Side-chain changes in a minibinder against a Staphylococcus GNAT-family acetyltransferase

The binder covered a stretch of beta strands on a GNAT-family acetyltransferase from Staphylococcus, together with an adjoining helix and several loops. This surface mixed aromatic and aliphatic side chains with charged groups and exposed backbone. All structures described here were computed models, and the binding outcomes were predicted from them rather than measured.

Target sequence: MEIKVCRDAAVLARLNEAVHSLHAKAYPDIFKPFNYLDSLDFFQKLLEREEQYFYAVYQGDEAVGYIWFQIISLMETPFRYGMKSLYIHQLSIESNHRQQGHGHALMAFAEHFAEQHGCETVELDYWDKNLSAAFFYEKEGYENLRQYARKKL

Starting sequence of the 64-residue minibinder: MDYVKFFFMTIKEKEEELERFLKSVGDIEGLYYLEMLKKGGDKAKEKQLVDLATYLHWLYLGSV

Each round mutated the template, meaning the best design up to that point, and was judged against it.

In round 1, the Tyr32Asn variant's affinity was estimated to be close to the template's. Tyr32, in the binder's third helix, had rested against Pro78 in a target loop. The shorter, polar asparagine made no lasting contact, and binder Glu29 lost its salt bridge to target Arg80. Neither interaction appeared essential, and the template stayed.

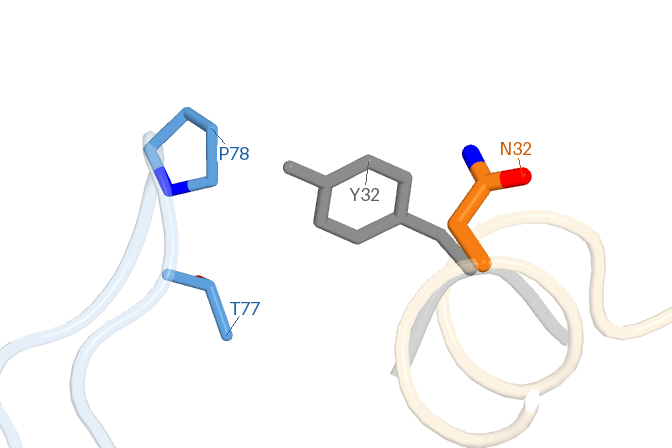
Tyr32Asn beside target Thr77 and Pro78, with the old side chain gray, the new one orange and target residues blue. Only one of the repeated predictions is pictured each time, with dashes for its possible hydrogen bonds; the description keeps to bonds found in a majority of the models.

When Tyr32Leu was introduced in round 2, the predicted verdict for binding was no change. Leucine, although hydrophobic, also lost touch with target Pro78. Aromatic rings often stack well on proline, but both replacements suggested that this pairing added little. Tyr32 was retained.

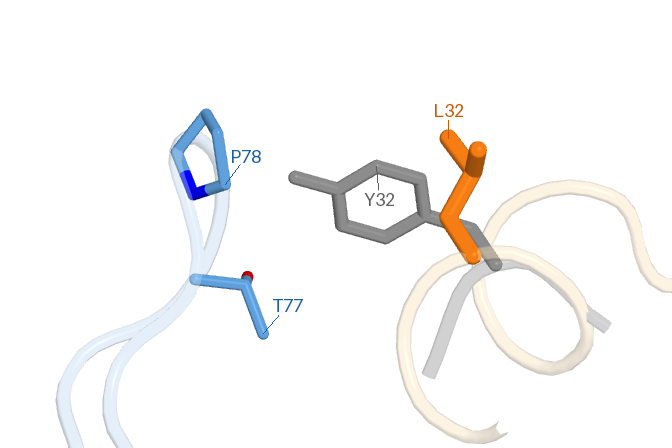
Tyr32Leu beside target Thr77 and Pro78.

Round 3 altered the binder by Phe7Leu, and its predicted grip tightened. In the first helix, Phe7 had lain against target Leu46, Arg49 and Gln52. Leucine kept only the packing and backbone hydrogen bond with Arg49, while binder Tyr3 gained a hydrogen bond to target Gln52 and stopped packing against His89. The smaller side chain may have let the helix settle more comfortably. This variant became the template.

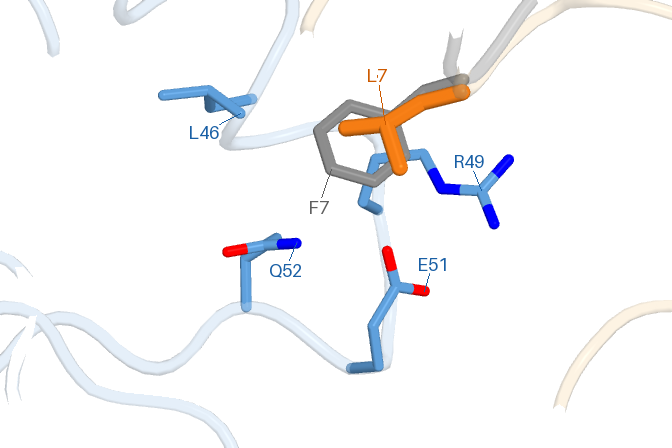
Phe7Leu among target Leu46, Arg49, Glu51 and Gln52.

With Val64Asn, in round 4, the binder was predicted to hold the target about as well. The terminal valine had touched target Phe31 and hydrogen-bonded through its backbone to His23. Asparagine kept only the bond, and binder Tyr55 gained one to target Arg80. Valine's small hydrophobic contact seemed dispensable, but the mutation was not adopted.

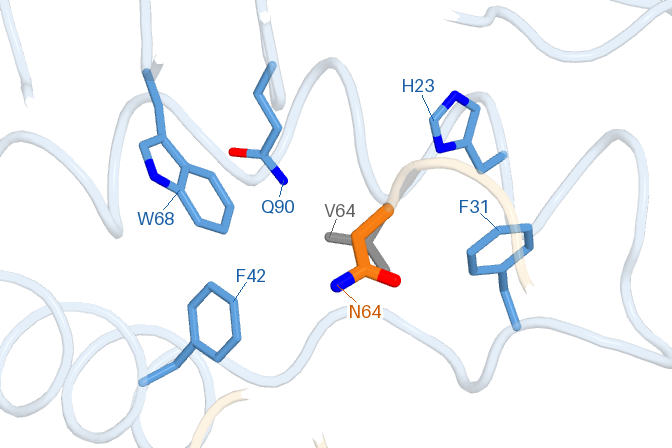
Val64Asn near target His23, Phe31, Phe42, Trp68 and Gln90.

In round 5, the estimated affinity of the Leu59Tyr variant was similar to the template's. Both residues, in the fourth helix, leaned on target Arg146 and hydrogen-bonded to it through their backbone, so the ring offered no new interaction. Binder Met36 lost contact with target Thr77, and the template was unchanged.

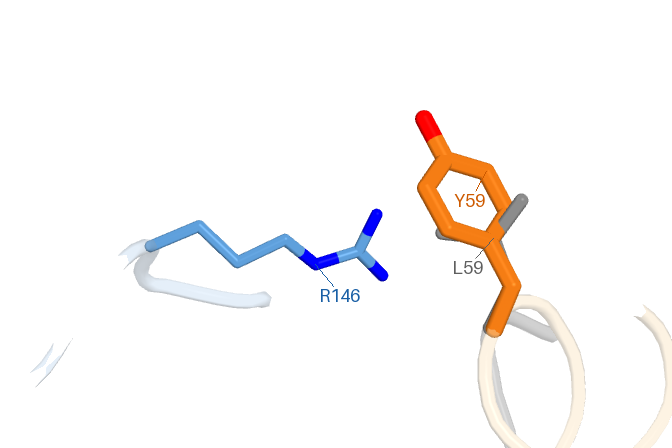
Leu59Tyr beside target Arg146.

Introducing Ser63Leu in round 6 impaired predicted binding. In the binder's tail, Ser63 had hydrogen-bonded to target Asp125 through its hydroxyl and to Asp125 and Trp127 through its backbone. Leucine merely lay against Trp127, and neighboring Val64 lost its bond to target His23, although binder Tyr55 gained one to Arg80. A branched, nonpolar side chain probably disturbed the tail's fit to this target loop. Ser63 stayed.

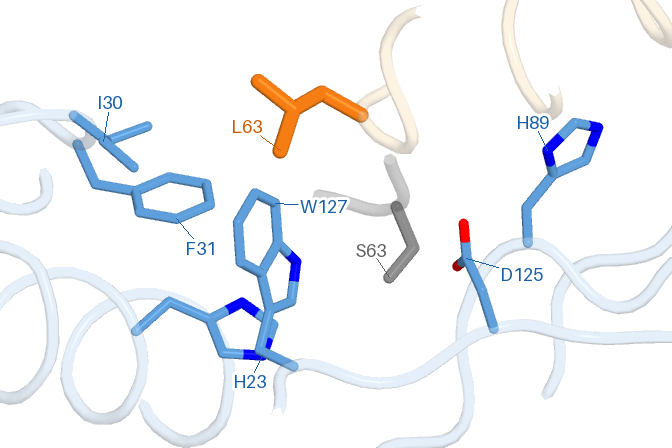
Ser63Leu near target His23, Asp125 and Trp127.

Round 7 combined Leu7Asp, Tyr55Leu and Ser63His, and the modeled grip loosened greatly. In the template, Leu7 had touched target Arg49, Tyr55 in the fourth helix had met Leu74 and Tyr87, and Ser63 had bonded to Asp125 and Trp127. The variant could not be placed reliably on the target, so its contacts were unknown. Lost packing and hydrogen bonds were plausible causes, but no single mutation could be blamed, and none was kept.

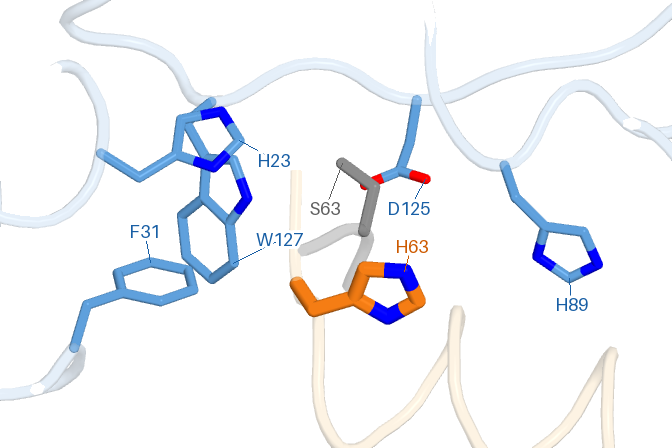
Ser63His, with the variant laid onto the earlier design's pose, near target His23, Asp125 and Trp127.

With Val50Gly, Asp51Glu and Leu61Phe, all in the fourth helix, the round 8 binder was expected to grip less well. Glycine gave up valine's contact with target Glu51. The new glutamate preserved aspartate's contacts with target Ile72 and the Ser73 backbone, and residue 61 still only grazed Trp127. Binder Glu46 also lost its salt bridge to target Arg49. Glycine removes packing and tends to destabilize helices, but its effect was not isolated. The set was dropped.

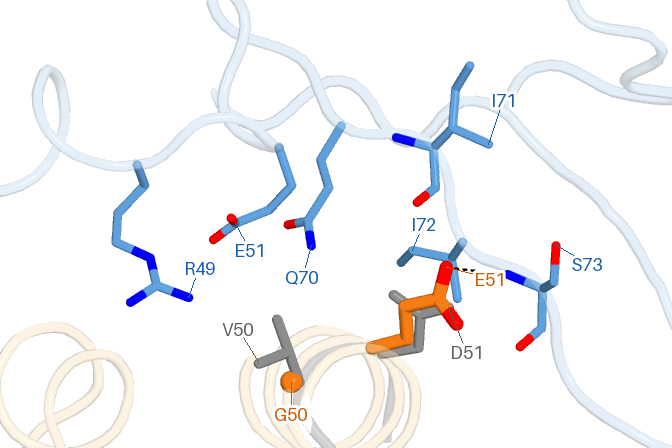
Asp51Glu and Val50Gly near target Glu51, Gln70, Ile72 and Ser73.

In round 9, the Trp58His variant's affinity was estimated to exceed the template's. Tryptophan, in the fourth helix, had pressed against target Tyr87, Leu124 and Asp125 without hydrogen bonding. Histidine kept the Tyr87 contact, packed against His89, and hydrogen-bonded to both His89 and Asp125. Binder Tyr3 also regained its packing against His89. This partly polar patch apparently rewarded hydrogen bonding more than bulk, and His58 was carried forward.

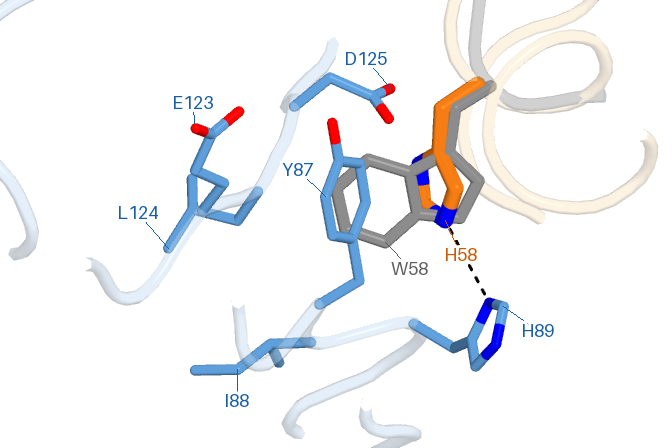
Trp58His among target Tyr87, His89, Leu124 and Asp125.

When Leu37Val, Gly40Leu and Val64Phe were introduced in round 10, the computed verdict was improvement. In the third helix, Val37 largely withdrew from target Met75, while Leu40 in the following loop reached that methionine, which glycine had not. Phe64 traded the backbone bond to target His23 for one to Gln90 and nestled against Phe42, Trp68, His89 and Gln90, a largely aromatic setting suited to a phenyl ring. Elsewhere, binder Gln48 and Ser63 gained hydrogen bonds to target Ser73 and Trp127 respectively, and binder Glu46 lost its salt bridge. The mutations shared the credit and entered the template together.

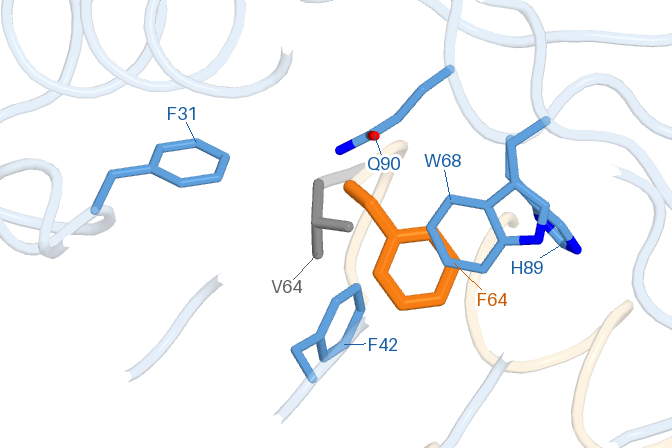
Val64Phe among target Phe31, Phe42, Trp68, His89 and Gln90.

Round 11 changed the binder by His58Arg, leaving its predicted grip about as it was. Arginine lost histidine's contacts with target His89, but lay along Tyr87 and Leu124, bonded to the Ile88 backbone and formed a salt bridge with Asp125. A polar link to Asp125, which tryptophan had lacked, may explain why either residue served. His58 remained.

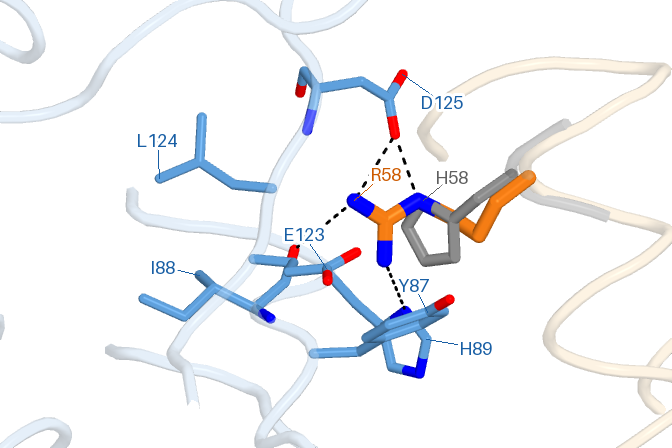
His58Arg among target Tyr87, Ile88, His89, Leu124 and Asp125.

With Ser63Gln, in round 12, the modeled binder held on about equally well. Glutamine lost serine's side-chain hydrogen bonds but made one to target His23 and touched Tyr126. Unlike leucine, it preserved the backbone bonds to Asp125 and Trp127, suggesting that these mattered more than small size. The template kept serine.

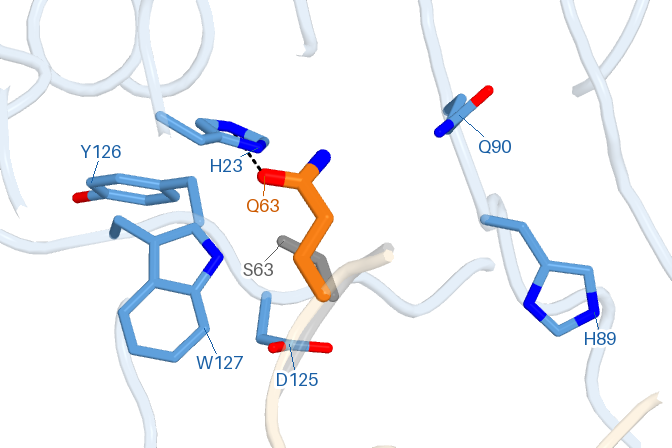
Ser63Gln near target His23, Asp125, Tyr126 and Trp127.

In round 13, the Val37Trp variant's affinity was estimated to fall below the template's. Tryptophan made fuller contact with target Met75 than valine had, but binder Leu40 lost that same partner. Binder Met36 also left target Thr77, and binder Glu29 shifted from Phe79 to Thr77. The large ring probably crowded its neighbors along this target loop, and it was not kept.

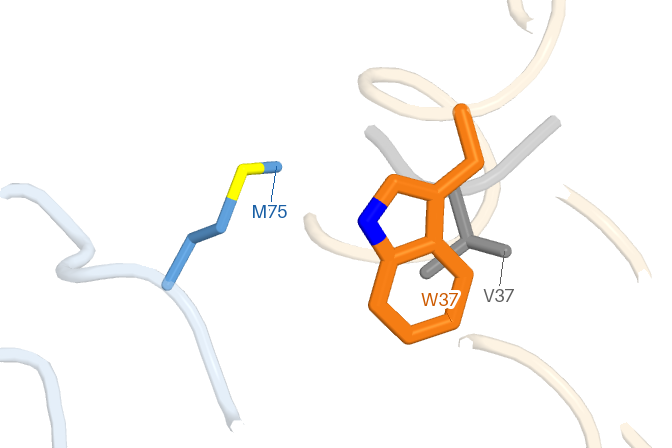
Val37Trp beside target Met75.

For Tyr60Leu, in round 14, the predicted verdict was weaker binding. Both residues, late in the fourth helix, only brushed target Tyr148. Binder Gln48 gained contact with target Met75, while binder Met36 lost Thr77. These small shifts did not explain the result. Tyr60 stayed.

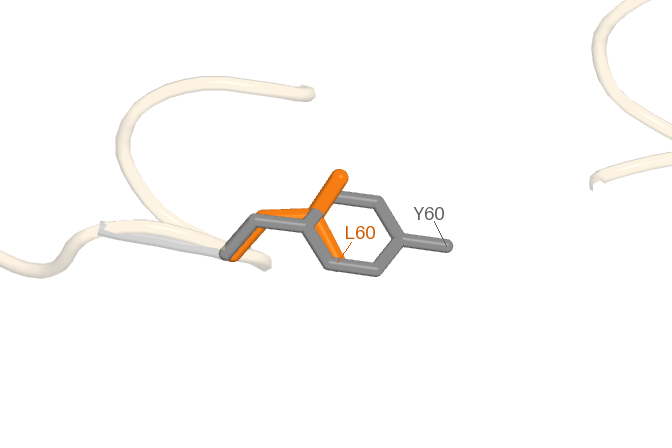
Tyr60Leu, with no target residue close enough to be drawn.

Round 15 altered the binder by Leu7Met, Tyr33Met and Phe64Tyr, and its computed grip slackened. Met7 reproduced leucine's contacts with target Arg49. In the third helix, Met33 still touched target Thr77 but lost tyrosine's packing against Leu74 and Met75 and its bond to the Met75 backbone. Binder Leu40 lost Met75 too. Tyr64 stayed against target Phe42, Trp68 and Gln90, but left His89 and switched its backbone bond to His23. The losses around Met75 offered a plausible cause, though the mutations were not separated. None was retained.

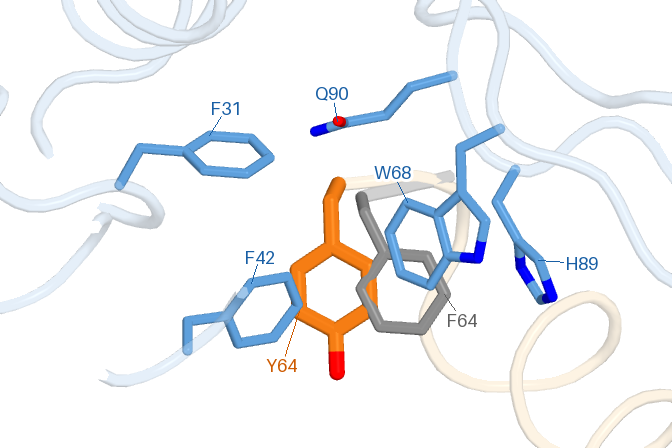
Phe64Tyr among target Phe42, Trp68, His89 and Gln90.

With Leu59Tyr, tried on the newer template in round 16, the binder was predicted to grip about the same. Tyrosine again matched leucine's packing and backbone bond with target Arg146, and Leu59 stayed.

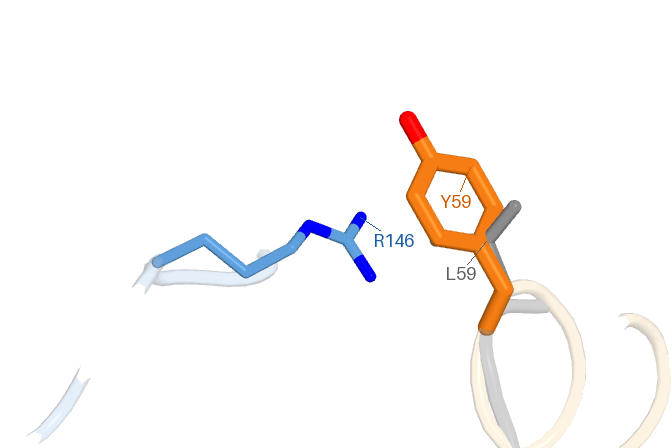
Leu59Tyr next to target Arg146.

The best design overall came from round 10 and carried Phe7Leu, Leu37Val, Gly40Leu, Trp58His and Val64Phe. Its interface was modeled with confidence, and its predicted binding was far better than that of the starting design.

Its sequence: MDYVKFLFMTIKEKEEELERFLKSVGDIEGLYYLEMVKKLGDKAKEKQLVDLATYLHHLYLGSF

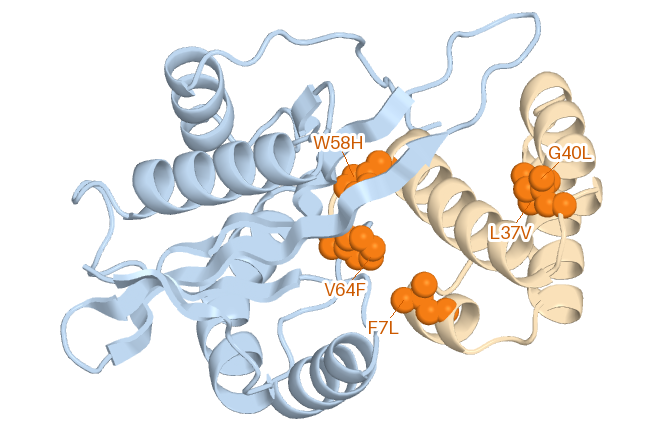
The whole final complex, with the target pale blue, the binder pale orange and side chains that differ from the start as orange spheres.

The predictions favored leucine over phenylalanine at binder position 7, against target Arg49, and histidine or arginine at 58, within bonding reach of target Asp125. At 63 they favored a polar residue, serine or glutamine, that preserved the backbone bonds to target Asp125 and Trp127. As a group, they preferred valine at 37, leucine at 40 against target Met75, and phenylalanine at 64 against target Phe42 and Trp68. They also supported keeping binder Tyr60 and, less certainly because the evidence came from combined mutations, Tyr33, Val50 and Tyr55. Positions 32 and 59 tolerated the replacements tried. The changes to avoid, by these predictions, were a bulky ring at 37 and leucine at 60 or 63.